The target is a DUF1877 family protein from Lysobacter, with this sequence: MDIAGNDAFADFDWSPRVLYWSLYAMNEADLAAVVEQAFGGAELLNADYPDGTPPHRVYSEIAMHQRDTVKKIATELSRLPIASMTKTRAWVRAAHPDRELPDDFPAYIRRHASALVKFYAAASESDQVVITWWD

Its binding site is mostly helical, mixing aromatic and small nonpolar side chains with charged ones. The starting binder is an antibody Fv, numbered sequentially along each chain: VH: EVQLVQSGAEVKKPGESLKISCKGSGYSFTRHYIGWVRQMPGKGLEWMGIINSDNSDTRYSPSFQGQVTISADKSISTAYLQWSSLKASDTAMYYCARAMSFFGEYIFDIWGQGTMVTVSS VL: DIQMTQSPSTLSASVGDRVTITCRASQSIGNDLAWYQQRPGKAPKLLIYKASLLQSGVPSRFSGSGSGTEFTLTISSLQPDDFATYYCQHTYRRSRLTTFGQGTKVEIK

Modelled complex:
């Protein structure tokens, strides 16, 4: 899962699901939904992906958030309870049994949650759109 | 308190139109999806479709595509299920439910009380 | 489409019994499975999601297990409020669709 602004790019690896389920475990369903929104632009940009693509399959959904939506997301993300999220390893592991979580789960949460907050804050301050896509 | 409150029971005749409602409260309505589920008398649960309550993007079960319309009015935190021409076979209980749709997972964690729709001559 | 098949369709049990309900998916769905309880005349209630995680407020006598195509819901000691119909549901994200199993009715013996 990747997001990009006008002059910035961030690779969040598998962290979108980790952040989501961490928040859900804490009964933060509304904030979990904001994290989902942050990684799925409201306006699809490649709905008519060309049929002439090389034999590799391309499942990438490329989408965009408008400036007003970016500002709303940035405001909500500033409220992420990152310290408490670092304590949800066991629950997130149970939700994602097919994925090895990093040895230092608190550091992983801090790194990716902070990166998401900073990315949207910068995009909001610069009045930018945000582009989201799957690898 | 998080809840979904549905409109009251309906008794209709075949061929009539109907629009039933589902109002969410106690949570951020536009942050979540709303799904609709049919239960015919004495039968199981059947997923009908789901709507993104923010942008009205809608997805239907193949069995219900073209049979009903799902819509939402985010200004009043309300989703709708609508028939243009009811059939006797539409007699059923209809539930709305809040869905968590993170990366396409539809987990229905809050349910409305149901709306009984009876369609008879 | 992914078909969800429950067994048994009906079972009779007494208070205190251990009850096991099985759900089979027509293809692998990982752990993208939820269980719901519906008491007579009431709306469904989420019990378990991601095959094994208890929803908030659900008693610990309920447990879920399985992955891939085979899943079970277990009630370790049946209580009077547990006489209900139980539904599994696949939540498999790649299908972009969802289906319920046909239900399992747990009746008083």
């Amino acid at each position: 899962m990747d997001i990009a602004g006008n002059d910035a790019f961030a690779d969040f690896d598998w962290s979108p699901r980790v952040l989501y389920w961490s928040l859900y475990a804490m009964n933060e369903a509304d904030l979990a939904a904001v994290v989902e929104q942050a990684f799925g632009g409201a306006e699809l940009l490649n709905a008519d992906y060309p049929d002439g693509t090389p034999p590799h399959r391309v499942y990438s959904e490329i989408a965009m958030h408008q400036r007003d939506t970016v500002k709303k997301i940035a405001t909500e993300l500033s409220r992420l309870p990152i310290a408490s999220m670092t304590k949800t390893r066991a629950w997130v592991r149970a939700a994602h049994p097919d994925r090895e979580l990093p040895d230092d789960f608190p550091a992983y949460i801090r790194r990716h949650a902070s990166a998401l907050v900073k990315f949207y804050a910068a995009a909001s301050e610069s009045d930018q759109v945000v582009i989201t896509w799957w690898d | 308190e998080v809840q979904l409150v549905q409109s009251g029971a309906e008794v209709k005749k075949p061929g009539e139109s109907l629009k039933i409602s589902c109002k969410g409260s106690g949570y951020s309505f536009t942050r979540h999806y709303i799904g609709w589920v049919r239960q015919m008398p004495g039968k199981g649960l059947e997923w009908m479709g789901i709507i993104n309550s923010d942008n009205s993007d809608t997805r239907y079960s193949p069995s219900f595509q073209g049979q009903v319309t799902i819509s939402a009015d985010k200004s009043i935190s309300t989703a709708y299920l609508q028939w243009s021409s009811l059939k006797a076979s539409d007699t059923a209980m209809y539930y709305c439910a809040r869905a968590m749709s993170f990366f396409g997972e539809y987990i229905f964690d809050i349910w409305g009380q149901g709306t009984m729709v009876t369609v008879s001559s | 489409d992914i078909q969800m098949t429950q067994s048994p369709s009906t079972l009779s049990a007494s208070v205190g019994d251990r009850v096991t309900i099985t759900c089979r998916a027509s293809q692998s769905i990982g752990n993208d499975l939820a269980w719901y309880q519906q008491r007579p005349g009431k709306a469904p209630k989420l019990l378990i999601y991601k095959a094994s995680l208890l929803q908030s407020g659900v008693p610990s006598r309920f447990s879920g297990s399985g992955s891939g195509t085979e899943f079970t819901l277990t009630i370790s000691s049946l209580q009077p409020d547990d006489f209900a119909t139980y539904y599994c549901q696949h939540t498999y994200r790649r299908s972009r669709l969802t289906t319920f199993g046909q239900g399992t009715k747990v009746e008083i013996k």

At the outset, heavy-chain CDR-H1 lies against target Ala29, Asp30, Val34 and Gln37, while CDR-H3 covers Tyr20, Trp21 and Tyr24 and reaches Glu36. The light chain shares that aromatic patch and extends to target Trp91 and Ala95. All structures and outcomes here are computed rather than measured, with each effect judged by comparing predicted interfaces.

## Candidate 1

Heavy-chain Ile107→Pro, in CDR-H3, is predicted to weaken binding relative to the starting design, which remains the current lead. Isoleucine rests against target Trp21, whereas the proline variant cannot be placed reliably. Proline may both shrink that nonpolar contact and constrain the loop's backbone.

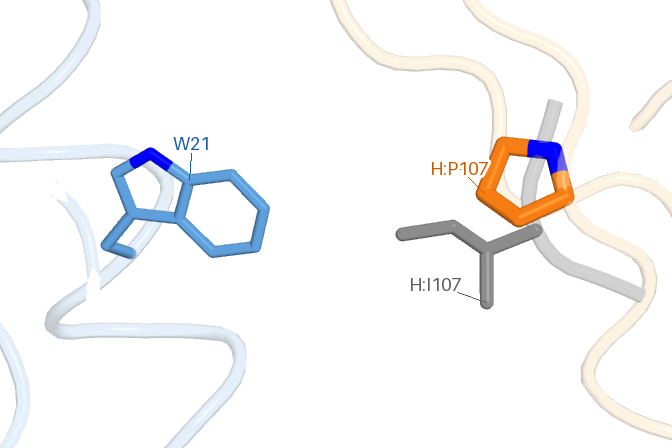
Heavy-chain Ile107→Pro beside target Trp21, with the old side chain gray, the new one orange and the target blue. Only one of the repeated predictions is pictured each time, with dashes for its possible hydrogen bonds; a bond that most other predictions lack is treated as absent in the text.

## Candidate 2

Heavy-chain Ser28→Ile in CDR-H1, combined with light-chain Asn31→Phe in CDR-L1, comes out behind in the prediction. The serine's backbone hydrogen-bonds to target Asp30, and the asparagine bonds to the backbone of target Ala95 while touching Pro97. No dependable structure emerges for the variant. Larger, nonpolar groups may suit these polar contacts poorly, but the two effects cannot be separated.

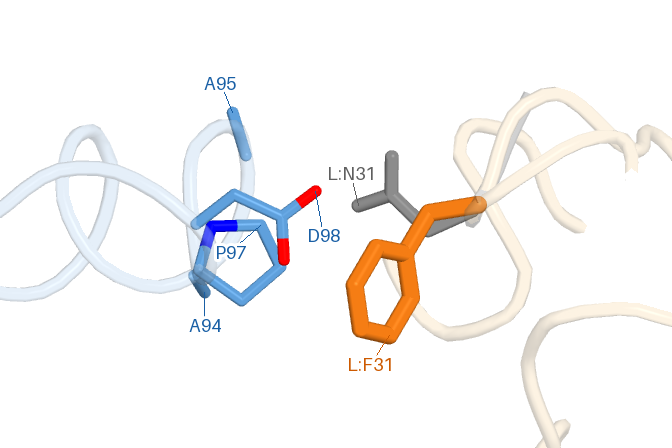
Light-chain Asn31→Phe, overlaid on the earlier design's pose, with target Ala94, Ala95, Pro97 and Asp98.

## Candidate 3

With heavy-chain Met100→Tyr in CDR-H3, the antibody is less likely to bind, by the model. Methionine fits among target Tyr20, Tyr24 and Ala29, but where tyrosine would sit is uncertain. A flexible side chain plausibly adapts to this space better than a rigid ring.

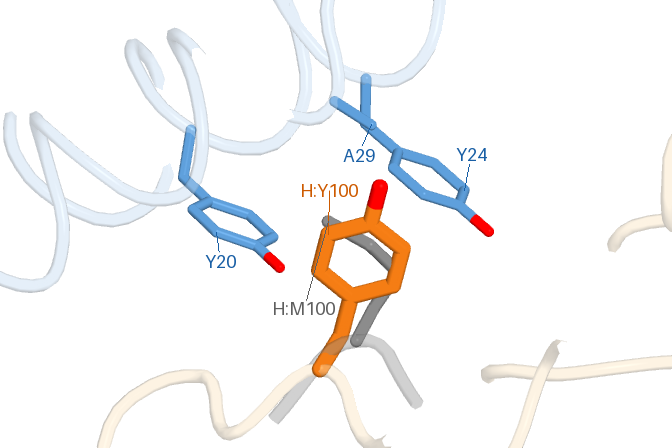
Heavy-chain Met100→Tyr with target Tyr20, Tyr24 and Ala29.

## Candidate 4

The framework substitution light-chain Tyr49→Arg is predicted to weaken binding. Although outside the CDRs, this tyrosine lies against target Trp21, Tyr24 and Trp91. The arginine variant has no trustworthy bound arrangement, perhaps because a charge is costly to bury among those rings.

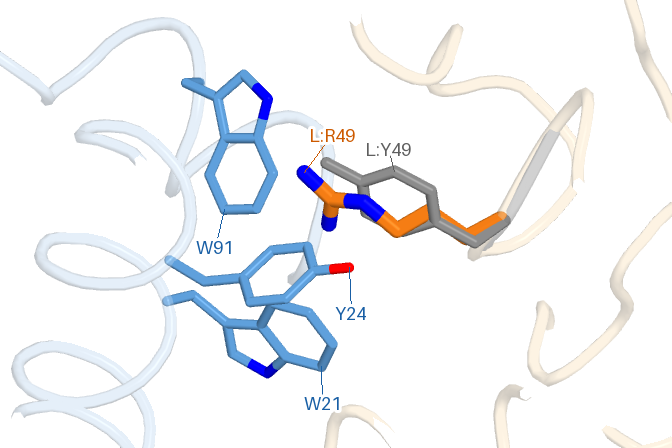
Light-chain Tyr49→Arg, overlaid on the earlier design's pose, with target Trp21, Tyr24 and Trp91.

## Candidate 5

Light-chain Asn31→Thr falls behind in the prediction, so the starting design is still the current lead. Asparagine reaches the backbone of target Ala95 and touches Pro97; threonine's contacts are unresolved. Threonine is also polar, but shorter and branched, which suggests that polarity alone is not enough here.

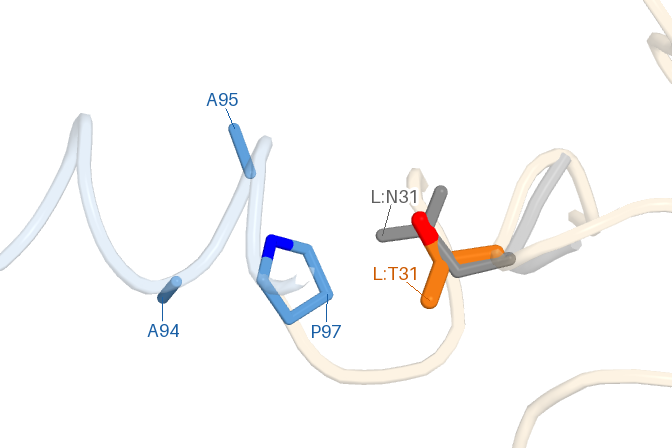
Light-chain Asn31→Thr with target Ala94, Ala95 and Pro97.

## Candidate 6

Heavy-chain Arg31→Tyr in CDR-H1 and heavy-chain Asp54→Arg in CDR-H2 are together predicted to strengthen binding, and both enter the current lead. At position 31, arginine touches target Val34 and hydrogen-bonds to Gln37. Tyrosine instead lies against target Asp30, Val34 and Glu76, with a hydrogen bond to Glu76. Position 54 stays peripheral, grazing target Gln37 before and Gln37 and Ala42 afterward.

New hydrogen bonds also join heavy-chain Ser28 to target Asp30, and the heavy-chain Ser101 backbone to target Tyr20. A ring tipped with a hydroxyl seems suited to this partly nonpolar, partly acidic surface, although the gain belongs to the pair.

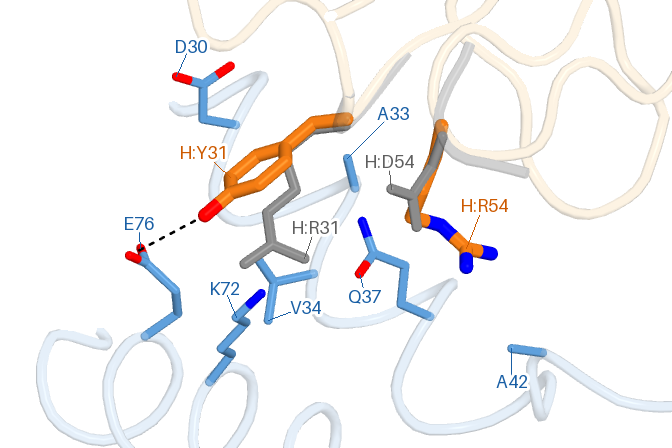
Heavy-chain Arg31→Tyr and Asp54→Arg with target residues including Asp30, Val34, Gln37, Ala42 and Glu76.

## Candidate 7

Pairing heavy-chain Ser101→Ala with heavy-chain Asp109→Asn, both in CDR-H3, makes binding less likely, by the model. The serine's backbone hydrogen bond to target Tyr20 and the aspartate's bond to target Tyr24 give way to glancing contacts. Heavy-chain Met100 shifts from target Ala29 to Trp21, heavy-chain Ile107 leaves target Trp21, and light-chain Lys50 leaves target Ala95. A new bond from heavy-chain Asn55 to the target Ala42 backbone apparently fails to compensate. Neither substitution is kept.

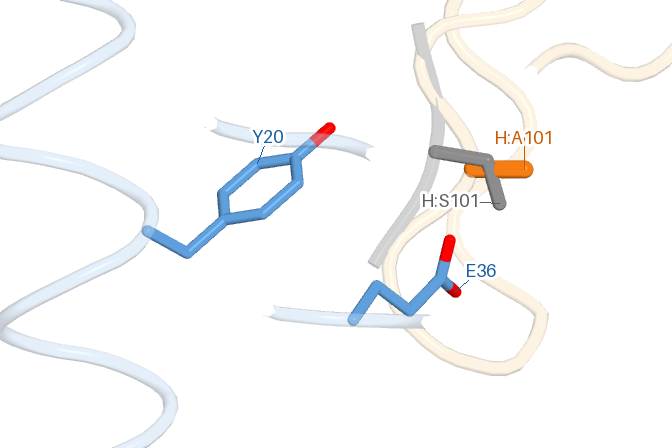
Heavy-chain Ser101→Ala with target Tyr20 and Glu36.

## Candidate 8

Heavy-chain Asp109→Tyr comes out far behind the current lead in the prediction. Aspartate hydrogen-bonds to target Tyr24, and without it the model finds no convincing complex. A compact carboxylate is a good acceptor for a tyrosine hydroxyl, so the bulky replacement may both break that bond and crowd the site.

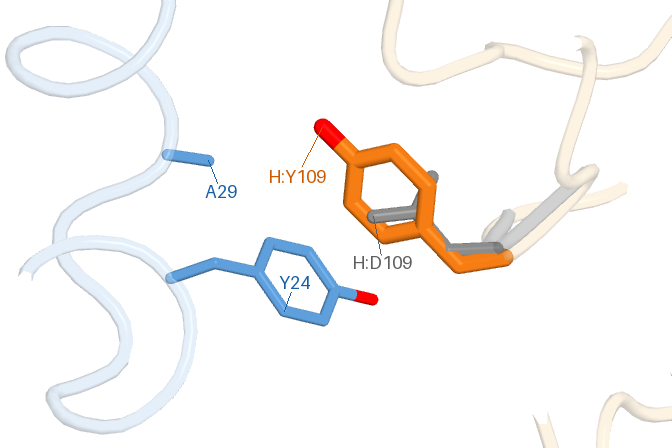
Heavy-chain Asp109→Tyr, overlaid on the earlier design's pose, with target Tyr24 and Ala29.

## Candidate 9

Predicted binding weakens with heavy-chain Ser101→Trp. Tryptophan presses against target Glu36, but the backbone hydrogen bond to target Tyr20 disappears. Nearby, heavy-chain Phe103 gains target Arg17 while losing its packing against Glu36, Phe39 and Gly40. The large ring appears to make its contact at a neighbor's expense.

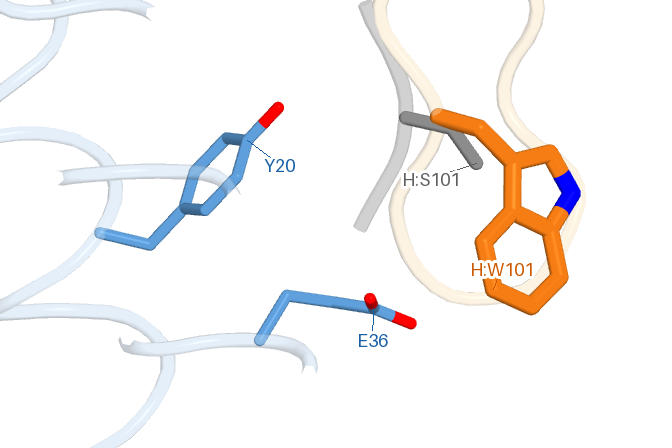
Heavy-chain Ser101→Trp with target Tyr20 and Glu36.

## Candidate 10

Heavy-chain His32→Phe, in CDR-H1, leaves the antibody much less likely to bind, by the model. Histidine touches target Ala29 and hydrogen-bonds to Asp30, while the variant cannot be positioned with confidence. Phenylalanine keeps a ring but lacks the nitrogens, pointing to the polar contact as the probable loss.

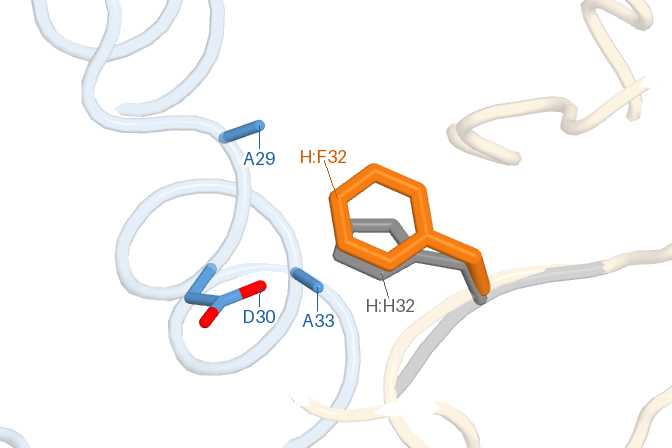
Heavy-chain His32→Phe, overlaid on the earlier design's pose, with target Ala29, Asp30 and Ala33.

## Candidate 11

Heavy-chain Ile107→Phe comes out ahead in the prediction and is carried forward. Where isoleucine meets only target Trp21, phenylalanine spans Trp21 and Tyr24, and light-chain Gln55 now also settles against target Tyr24. Taken with the proline result, this suggests that the aromatic patch rewards a broad nonpolar surface at this position.

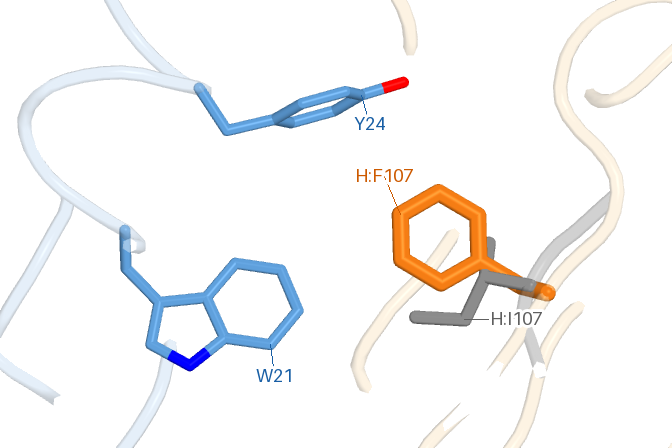
Heavy-chain Ile107→Phe with target Trp21 and Tyr24.

## Candidate 12

Heavy-chain Tyr33→His in CDR-H1, together with light-chain Tyr92→Asp in CDR-L3, is predicted to strengthen binding, and both join the current lead. Heavy-chain Tyr33 only brushes target Glu36, and histidine makes no lasting contact. Light-chain position 92 has no consistent target partner in either form. Elsewhere, heavy-chain Phe103 loses contact with target Phe39. These contacts do not explain the improvement.

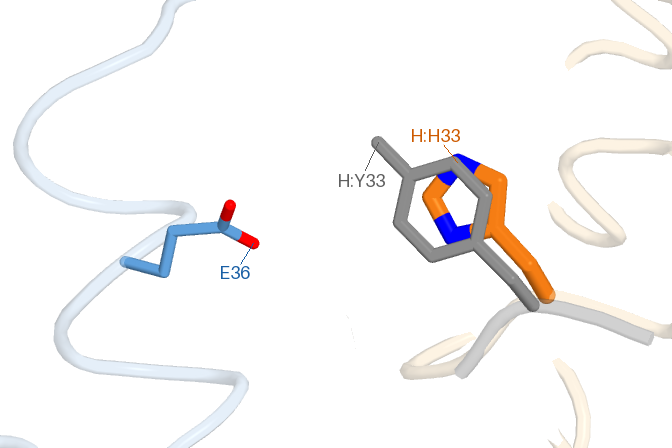
Heavy-chain Tyr33→His with target Glu36.

## Candidate 13

Heavy-chain Ser101→Pro is predicted to weaken binding greatly. In the current lead, serine hydrogen-bonds to target Glu36 as well as to Tyr20. Proline retains the backbone bond to target Tyr20 but merely rests against Glu36. Alanine, tryptophan and proline all lack serine's hydroxyl, consistent with a preference for a small polar residue, though alanine is tested only in a pair. Proline's rigidity may add to the cost.

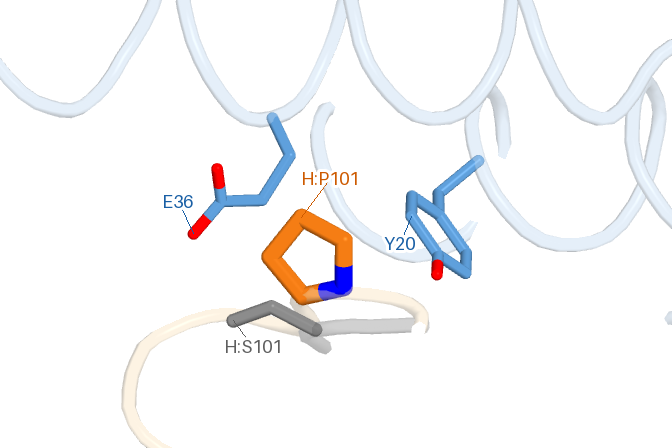
Heavy-chain Ser101→Pro with target Tyr20 and Glu36.

## Candidate 14

Heavy-chain Phe103→Val in CDR-H3 and light-chain Asn31→Asp together fall far behind in the prediction. Phenylalanine covers target Pro16, Arg17, Glu36 and Trp134; valine keeps only the Trp134 contact and the backbone hydrogen bond to Glu36. Aspartate, lacking asparagine's amide donor, loses the bond to the target Ala95 backbone.

Heavy-chain Phe102 also trades target Trp21 and His96 for Pro16, while light-chain Lys50 leaves target Ala95 and approaches the similarly charged Arg17. Lost packing, lost hydrogen bonding and repulsion could all contribute.

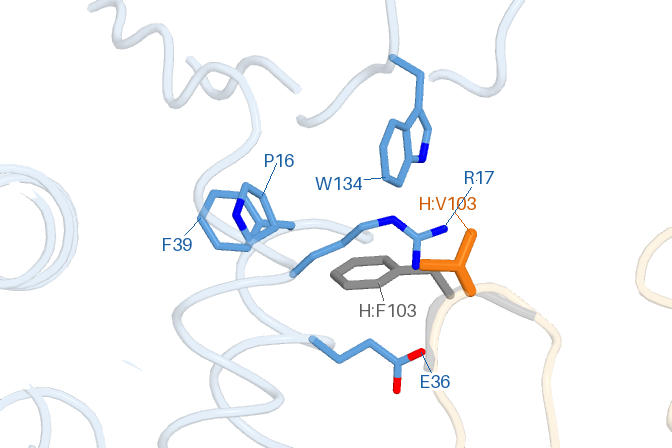
Heavy-chain Phe103→Val with target Pro16, Arg17, Glu36, Phe39 and Trp134.

## Candidate 15

Heavy-chain Tyr27→His in CDR-H1, with light-chain Tyr49→Met, leaves predicted binding about unchanged, and the current lead stands. Heavy-chain position 27 gives up only a faint contact with target Asp30. Methionine still meets target Trp21 and Tyr24, but loses the tyrosine's packing and hydrogen bond with Trp91.

The backbone bond from heavy-chain Ser28 to target Asp30 also goes, as do the contacts of light-chain Asn31 and Lys50 with target Ala95. New packing of heavy-chain Phe103 against target Tyr20 and light-chain Leu53 against target Trp21 may offset this. Unlike arginine, uncharged methionine seems tolerable here, at least in this pairing.

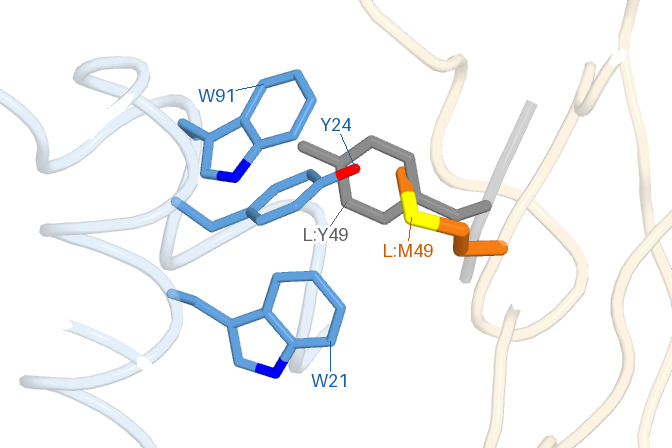
Light-chain Tyr49→Met with target Trp21, Tyr24 and Trp91.

## The final design

The best design is candidate 12, which comes out far ahead of the start in the prediction and has a confidently modeled interface. It carries heavy-chain Arg31→Tyr, Tyr33→His, Asp54→Arg and Ile107→Phe, plus light-chain Tyr92→Asp.

Its sequence is: VH: EVQLVQSGAEVKKPGESLKISCKGSGYSFTYHHIGWVRQMPGKGLEWMGIINSRNSDTRYSPSFQGQVTISADKSISTAYLQWSSLKASDTAMYYCARAMSFFGEYFFDIWGQGTMVTVSS VL: DIQMTQSPSTLSASVGDRVTITCRASQSIGNDLAWYQQRPGKAPKLLIYKASLLQSGVPSRFSGSGSGTEFTLTISSLQPDDFATYYCQHTDRRSRLTTFGQGTKVEIK

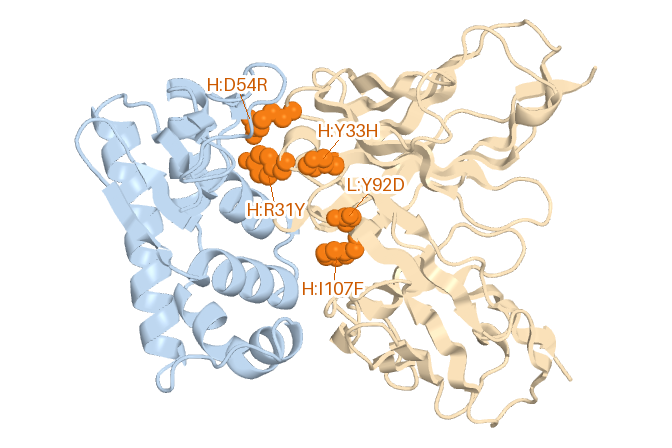
The final complex, with the target pale blue, the binder pale orange and side chains that differ from the start as orange spheres.

The predictions favor broad nonpolar coverage of target Tyr20, Trp21, Tyr24 and their surroundings. Heavy-chain Phe102, Phe103 and Phe107 supply rings, heavy-chain Met100 supplies flexibility, and light-chain position 49 suits tyrosine or possibly methionine.

Around that core, they favor well-fitted hydrogen-bonding groups: heavy-chain Ser28 and His32 for target Asp30, heavy-chain Ser101 for target Tyr20 and Glu36, heavy-chain Asp109 for target Tyr24, and light-chain Asn31 for the target Ala95 backbone. Heavy-chain Tyr31 extends this network to target Glu76, though its benefit is seen only alongside heavy-chain Arg54.

They disfavor proline at heavy-chain 101 or 107, bulky rings at heavy-chain 100, 101 or 109, a nonpolar ring at heavy-chain 32, threonine at light-chain 31 and arginine at light-chain 49. Added bulk looks most promising where it extends existing packing without displacing a polar contact.